Side-chain replacements in a minibinder against an ArpU family regulator

The starting design was a helical minibinder of 70 residues, modelled with its first two helices lying against an ArpU family phage transcriptional regulator from Alicyclobacillus.

Target sequence: MQLDLGLRKIDKTRTRQMVREYFRLYRYRKRLLEADLEERPAERRPLPGYEHAADPRTIRAPGYDGSRIPHLPPDIDEDPRDRERRRFCREVERAVDALPEYQAAIIRKLYMEHEPSPLHPAPTDLQVWRELYGDGWYVSERYYESQKAQAIFRLAETWGITQYVE

Starting binder sequence: DDEEYDALLAQLEAAQDTYLALEEYYGDGDYDDEEQAILDAIPEIIESLVRAIQRAPRENPELAERRRRQ

Predicted complex (target, then binder):
């Protein structure tokens, strides 16, 4: 019986599921952005001067008296969905970058650097821990698991997706 | 030199054990500000020990480590 009256108890299992789904969406959208870039890299690159506008908002707001650059082509090549995907991916990356160093390293290797497939399944905790240990993080598996859990729940709070038990 | 390296590894293990014991002692997720500050400080000590071990005189030159990261 739960006796946590007046304090909402976190549903840890469902919260972990939500965070995993968030990173699944991140990997999917990241892959779409990279596939689109590879298909038309030259066609989507602006002229010199437009390279500062890899973010199209920079070109479209020159920053004085509201005047526009008259010869700037319309941003018709940018899919609005690509803009939102890029914004989402950058927000996920910033949230992970804000974690303590070891926690960020765990999350990157576990959820962000690997694209699961039938031939190349998602990395296990043991694999990630061993790889980080080889990189110089000489910590125990118990410490790894504690830091991973802390990272997951911090991200869930940052994204407002923490799940609670009734 | 090996003794110094082993001492650093022992300190790193002790720091981890201390953190995990305090985390268990403080219980589930309702830390006051003082408890949270303690639990935040130990991982920074662990990071410092990790860096000290990487720099220990076991021929771990900064150049080799920079090349691995490039």
């Amino acid at each position: 019986m739960q006796l946590d009256l007046g304090l909402r108890k976190i549903d840890k299992t469902r919260t972990r599921q939500m965070v995993r789904e968030y990173f699944r969406l991140y990997r999917y959208r990241k892959r779409l952005l990279e596939a689109d870039l590879e298909e038309r890299p030259a066609e989507r690159r602006p002229l010199p001067g437009y390279e500062h506008a890899a973010d199209p908002r920079t070109i479209r707001a020159p920053g004085y008296d509201g005047s526009r650059i008259p010869h700037l082509p319309p941003d018709i090549d940018e899919d609005p969905r690509d803009r939102e995907r890029r914004r989402f991916c950058r927000e996920v990356e910033r949230a992970v970058d804000a974690l303590p160093e070891y926690q960020a390293a765990i999350i990157r290797k576990l959820y962000m650097e690997h694209e699961p497939s039938p031939l190349h399944p998602a990395p296990t905790d043991l694999q990630v821990w061993r790889e980080l240990y080889g990189d110089g993080w000489y910590v125990s598996e118990r410490y790894y698991e504690s830091q991973k859990a802390q990272a997951i729940f911090r991200l869930a709070e940052t994204w407002g997706i923490t799940q609670y038990v009734e | 030199d090996d003794e110094e390296y082993d001492a650093l590894l022992a300190q790193l293990e002790a720091a981890q054990d201390t953190y995990l014991a305090l985390e268990e002692y403080y219980g589930d997720g309702d830390y006051d500000d003082e408890e949270q500050a303690i639990l935040d400080a130990i991982p920074e000590i662990i990071e410092s020990l990790v860096r000290a071990i990487q720099r220990a005189p076991r021929e771990n030159p900064e150049l080799a480590e920079r090349r691995r990261r490039q």

Binder helix 1 ran from Y138 in a target loop to Y143, S146 and Q150 in the following helix. Binder helix 2 covered target W137 and formed salt bridges with target E101 and R154, while D28, in the binder's connecting loop, paired with target K12. All structures and binding effects here are model predictions, and experiments might show otherwise. Each mutant of the binder was compared with the parent sequence, meaning the best design up to that point.

The first mutant was Q16H+V50L. In helix 1, Q16 had rested against target V139 and Y143 and hydrogen-bonded to S140, while V50 in helix 2 touched target W137. The interface was predicted to become much weaker. No reliable binding arrangement emerged. A histidine ring may be unable to reproduce glutamine's hydrogen bonds, although the added bulk at position 50 could also have mattered.

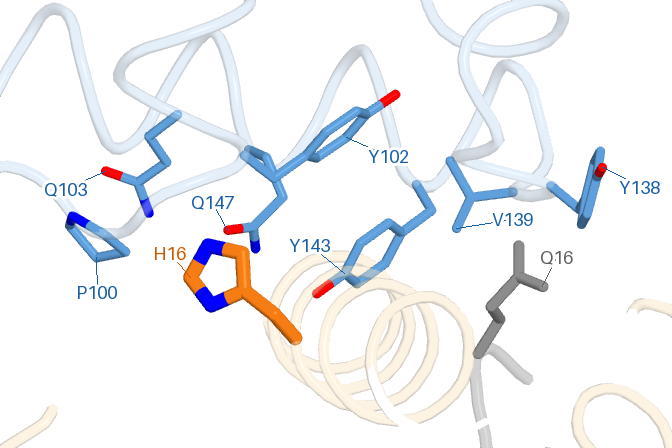
Q16H overlaid on the parent's pose near target V139 and Y143, with the old side chain gray, the new one orange and target residues blue. The close-ups each come from a single predicted structure, whose polar contacts are dashed; a bond that most other predictions lack is treated as absent in the text.

Q16R+E23D+I46S changed the same glutamine, along with E23, which hydrogen-bonded to target S146, and I46, which lay against target Y143. Per the model, this probably impaired recognition severely. The binder could not be placed with confidence. A long, charged arginine and a small, polar serine may have disrupted the packing around target Y143.

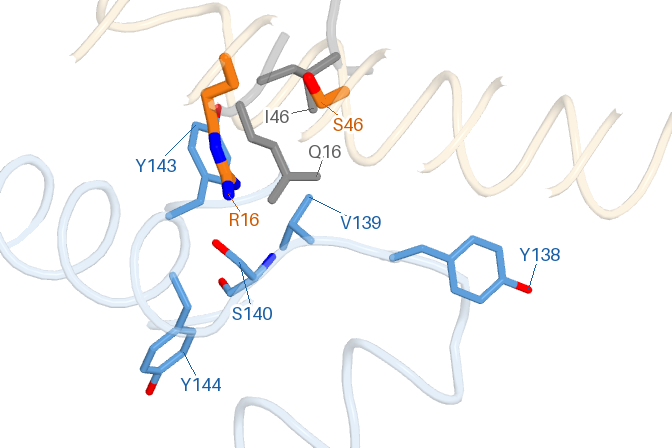
Q16R and I46S overlaid on the parent's pose, with target V139, S140 and Y143.

R51Y replaced the helix 2 arginine that formed a salt bridge with target E101. The target was predicted to find this mutant a tighter partner. Y51 hydrogen-bonded to E101, binder Q54 switched from the backbone of target D135 to that of G136, and binder L9 left target Y138. The less flexible tyrosine may have seated helix 2 better while keeping a polar contact. R51Y was carried forward.

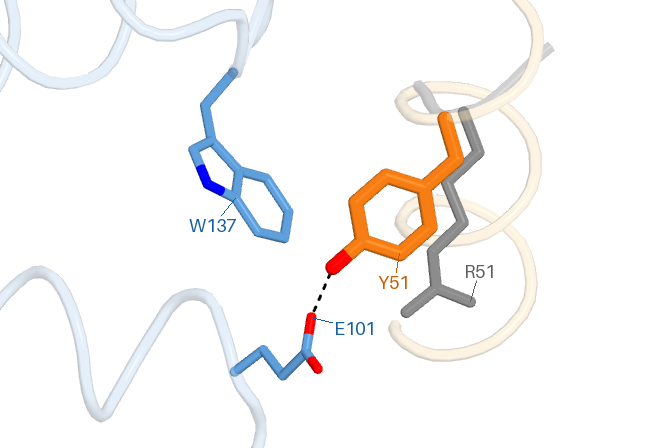
R51Y beside target E101 and W137.

G29Y+I46V altered a loop glycine with no steady target contact and the isoleucine against target Y143. The model indicated that binding was likely enhanced. Y29 lay against target K12 and F153, and V46 still reached Y143, although binder Y19 lost its hydrogen bond to target Q150. The added aromatic packing is a plausible reason, but neither replacement was tested alone. Both entered the parent sequence.

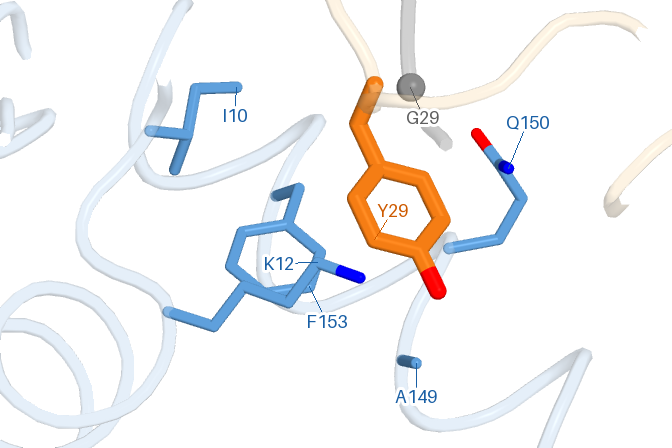
G29Y with target K12, A149 and F153.

In L12H+L20F+Y51R, the outgoing helix 1 leucines had touched target Y138 and R142, respectively, and Y51 had hydrogen-bonded to target E101. The computed interface became far weaker, with no dependable placement. Arginine 51 had been compatible with docking in the starting design, so the polar histidine or bulky phenylalanine probably contributed.

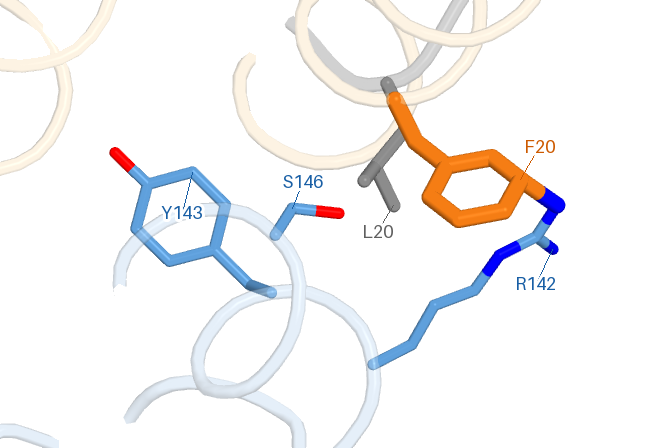
L20F near target R142, Y143 and S146.

Q16E+L20F changed the glutamine bonded to target S140 and the leucine against target R142. According to the model, recognition was probably greatly impaired, and the new contacts could not be assigned. L20F had now appeared in two such mutants, suggesting that a ring fitted poorly there, but the separate effect of Q16E was unresolved.

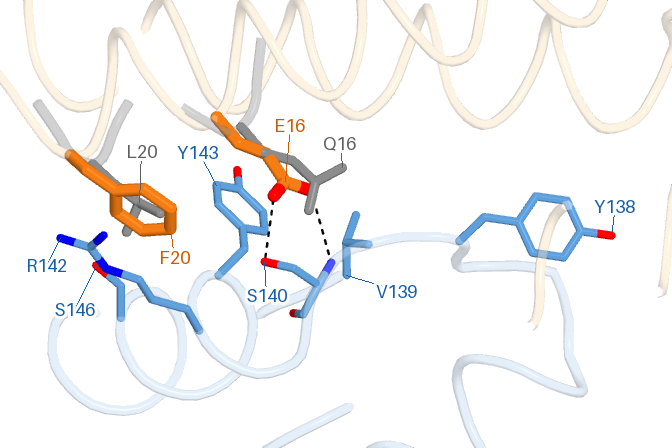
Q16E and L20F with target S140, R142 and Y143.

D28A+E34F+E35W removed three acidic side chains. D28 only grazed target K9, I10 and K12 in this parent, and the two helix 2 glutamates had no lasting target contact. The mutant was predicted to be a looser partner. A28 brushed target K12, and neither new ring engaged the target. Binder Y19 and D40 gained hydrogen bonds to target Q150, and binder P43 met target Q147, so the contacts did not readily explain the decline.

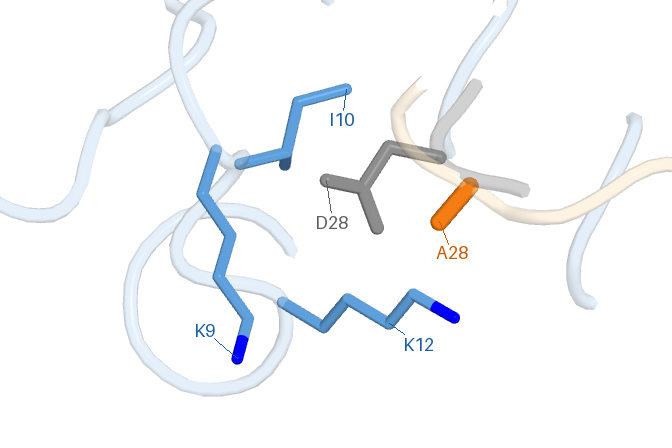
D28A beside target K9, I10 and K12.

L12F+D28R+E35D replaced the leucine on target Y138, the loop aspartate near target K12 and a glutamate outside the interface. From the model, binding was likely much diminished. No convincing complex formed. Phenylalanine may have crowded Y138, or arginine may have been repelled by the nearby target lysines.

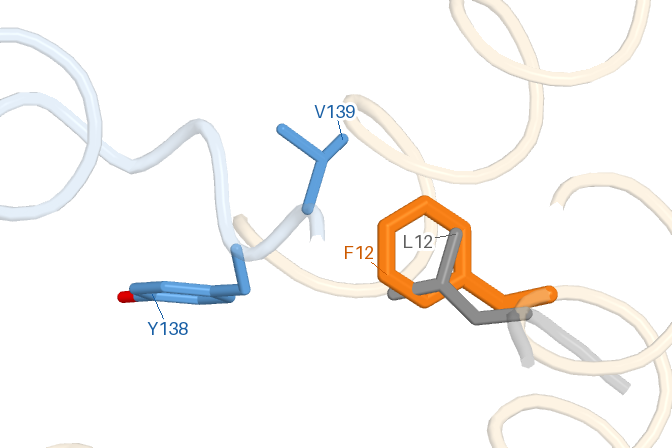
L12F near target Y138 and V139.

Q16M+D40R+E47G changed the glutamine bonded to target S140, the aspartate paired with target R154, and a glutamate lying against target W137 and the like-charged E101. The interface was expected to become much weaker, and the binder's position was left uncertain. Methionine lacks glutamine's hydrogen-bonding groups, arginine would face another positive charge, and glycine tends to destabilize helices, so any of the three could have contributed.

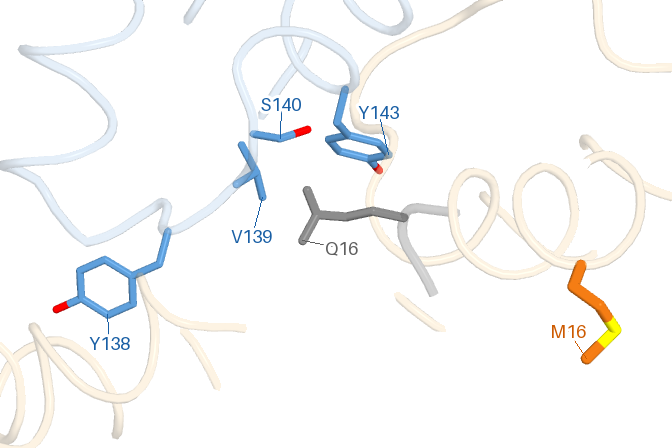
Q16M overlaid on the parent's pose near target V139, S140 and Y143.

E23T+E47N+V50L altered the hydrogen-bond partner of target S146 and two residues touching target W137. Per the model, this probably impaired recognition. T23 made no steady contact, N47 stayed on W137, and L50 reached both W137 and target Y138, which binder L12 no longer touched. Threonine was perhaps too short to reach S146, and the extra leucine contact apparently did not compensate.

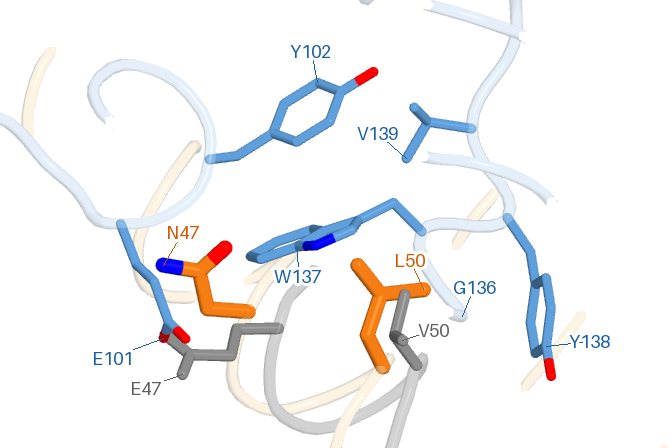
V50L and E47N with target E101, W137 and Y138.

L20Y+V50I enlarged the side chains resting on target R142 and W137, respectively. The target was predicted to find this a far looser partner. Y20 lay against target R142 and Y143 and hydrogen-bonded to S140 and the Y143 backbone, while I50 added target Y138. However, binder E23 lost its bond to target S146, and binder L12 left Y138. Accommodating the larger residues may have displaced more useful contacts.

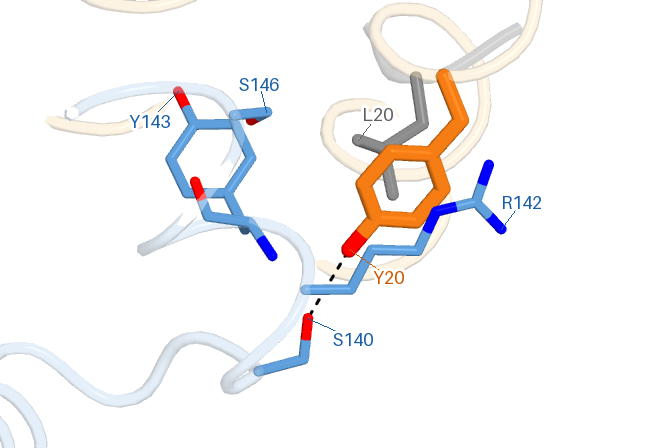
L20Y among target S140, R142, Y143 and S146.

L20E+D32P+R68A replaced the leucine on target R142, together with a loop residue and a helix 3 residue that lacked steady target contacts. The model suggested sharply diminished binding. E20 formed a salt bridge with R142 and hydrogen bonds to target S140 and the Y143 backbone, while P32 and A68 stayed unengaged. As with L20Y, binder E23 lost its bond to target S146. New polar contacts at position 20 may have pulled helix 1 out of place, though proline could also have distorted the loop.

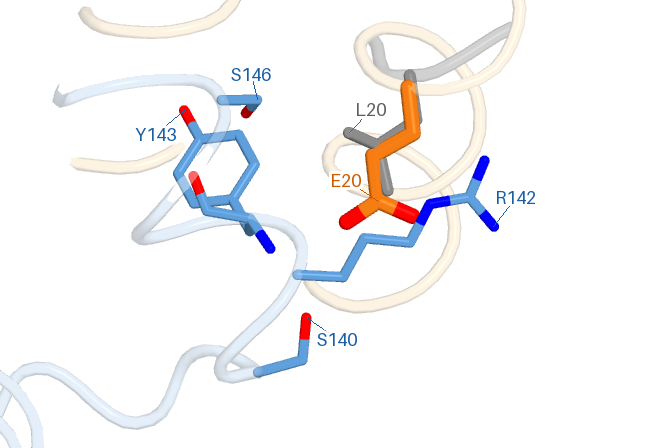
L20E with target S140, R142, Y143 and S146.

Q16E+Y19N+P43A changed three residues around target Y143. Q16 had also bonded to target S140, Y19 had leaned on target Q147, and P43 in helix 2 had only skimmed Y143 and Q147. The interface was predicted to become stronger. E16 kept the glutamine's contacts, N19 stayed on Y143 and hydrogen-bonded to target S146, Q147 and Q150, and A43 met target P100. Binder E23, Y29 and Q36 also gained packing. A compact amide may suit this polar face of the target helix, and removing proline may have steadied helix 2. All three replacements were carried forward, their individual shares unknown.

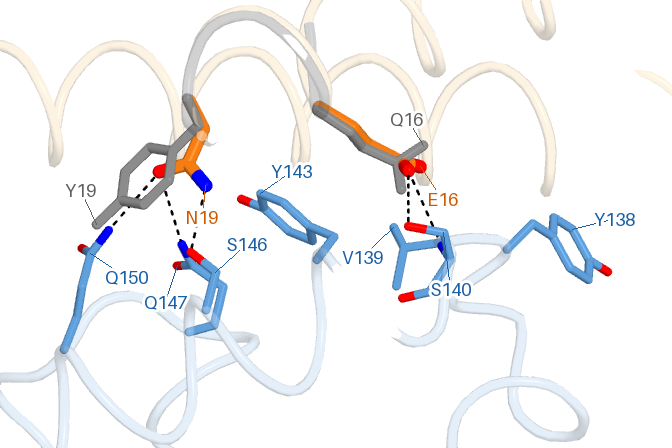
Q16E and Y19N with target S140, Y143, S146, Q147 and Q150.

I53T+Q54R altered the isoleucine against target Y138 and the glutamine hydrogen-bonded to the backbone of target G136. In the model, recognition probably suffered greatly, and no trustworthy placement was found. Losing hydrophobic surface and a backbone-binding amide together may have released this end of helix 2 from the target loop.

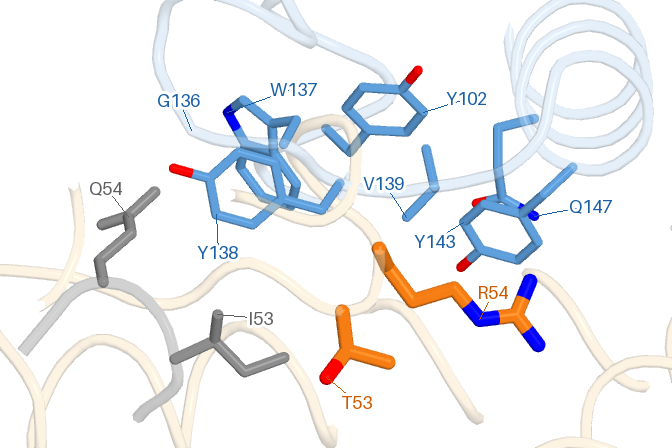
Q54R and I53T overlaid on the parent's pose near target G136, W137 and Y138.

Q36D+Y51K replaced the glutamine resting on target R154 and the tyrosine bonded to target E101. The mutant was computed to be a much looser partner. The binder shifted, neither new residue held a target contact, and binder N19 and E23 lost hydrogen bonds to target Q147 and Q150, respectively. Although both new charges complemented the former partners, charge alone apparently could not substitute for side-chain shape and reach.

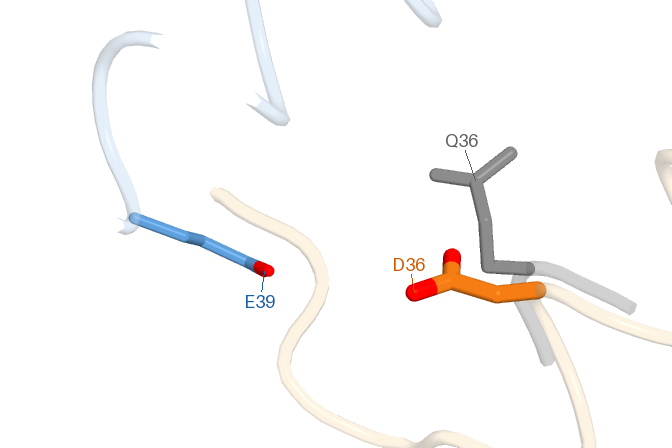
Q36D with target E39, the parent binder overlaid on the mutant's pose.

V46I+E47R+V50L changed neighboring helix 2 residues that touched target Y143, E101 and W137. From the prediction, binding likely fell steeply. The binding geometry was unresolved. Arginine might have relieved repulsion from E101, but three larger side chains together may have overfilled this part of the interface.

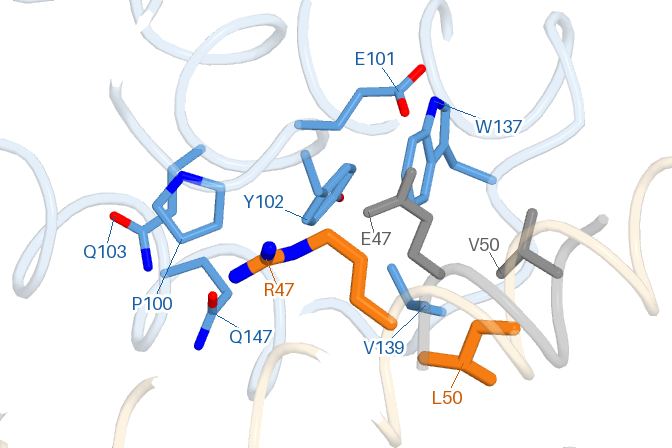
E47R and V50L overlaid on the parent's pose near target E101, W137 and V139.

Y31W+E47F replaced a loop tyrosine that scarcely reached target Q150 and the glutamate against target E101 and W137. The modelled interface became weaker. F47 kept both contacts, and W31 settled against Q150, while binder E23 lost its hydrogen bond and packing there. Tryptophan may have competed with E23, outweighing any benefit from removing the like charge at position 47.

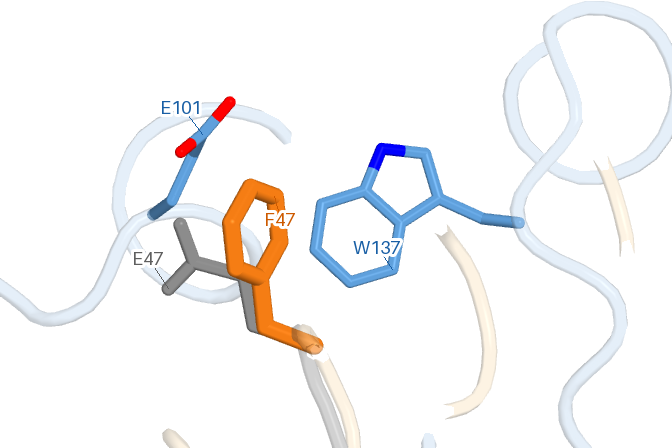
E47F beside target E101 and W137.

In D28Q+Q54Y+R67M, the aspartate had formed a salt bridge with target K12, the glutamine had bonded to the target G136 backbone, and the helix 3 arginine had bonded to and lain against target Y138. The target was expected to find this a far looser partner. Q28 made a backbone hydrogen bond with target I10, Y54 lay on Y138, and M67 was disengaged. Binder I53 also lost Y138. The polar links given up were probably worth more than the contacts gained.

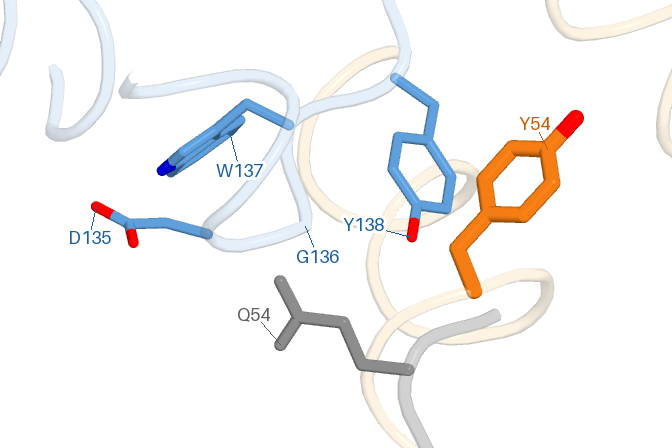
Q54Y near target G136, W137 and Y138.

E16Q+E23D+Y29D changed the glutamate bonded to target S140, the glutamate bonded to target S146 and Q150, and the tyrosine covering target K12, A149 and F153. The model indicated that binding was likely diminished. Q16 kept its packing but bonded only to the backbone of S140, and D23 held S146 but lost Q150. D29 gained a salt bridge with target K12 while losing A149. Shorter side chains and a thinner hydrogen-bond network may have outweighed the new charge pair.

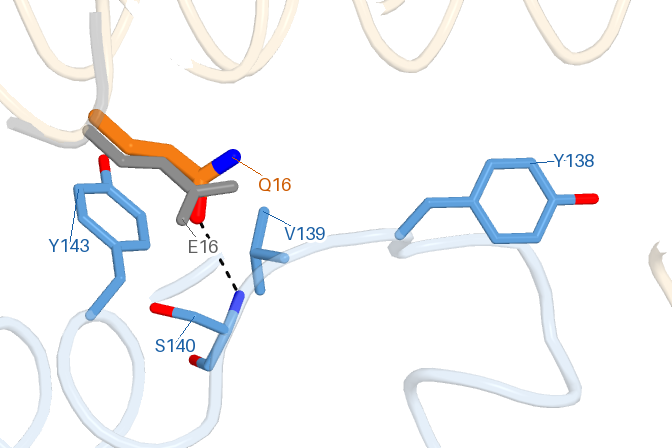
E16Q with target V139, S140 and Y143.

The best design overall carried Q16E+Y19N+G29Y+P43A+I46V+R51Y and was predicted to bind far better than the starting design.

Final binder sequence: DDEEYDALLAQLEAAEDTNLALEEYYGDYDYDDEEQAILDAIAEIVESLVYAIQRAPRENPELAERRRRQ

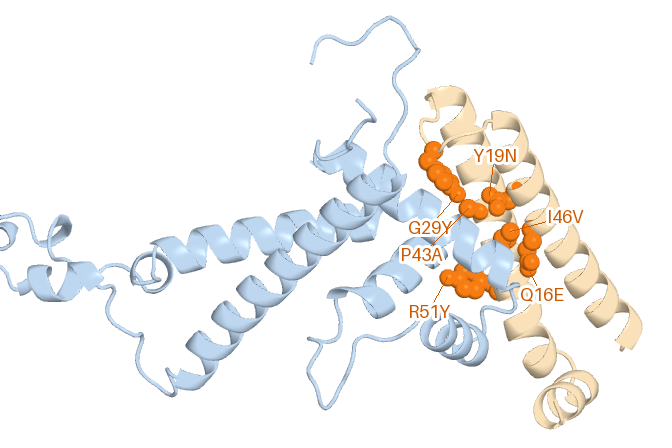
The final complex, with the target pale blue, the binder pale orange and side chains that differ from the start as orange spheres.

On binder helix 1, the predictions favored polar side chains of the right reach: glutamate at 16 for target S140 (glutamine made similar contacts), asparagine at 19 for target S146, Q147 and Q150, and glutamate rather than a shorter residue at 23. Leucine was preferred at 20, against target R142. In the binder loop, they favored aspartate at 28 beside target K12 and tyrosine at 29 over target F153.

On helix 2, the favored pattern was Q36 and D40 against target R154, small hydrophobic residues at 43, 46 and 50 against target P100, Y143 and W137, and tyrosine at 51 for target E101. Binder I53 and Q54, with R67 from helix 3, held the target loop at G136 and Y138. Only R51Y was tested alone, so the other preferences are inferences from combinations. The predictions argued against rings at binder positions 12 and 20, an acid at 20, extra bulk at 50, and new contacts gained at the expense of the hydrogen bonds to target S140, S146 and G136.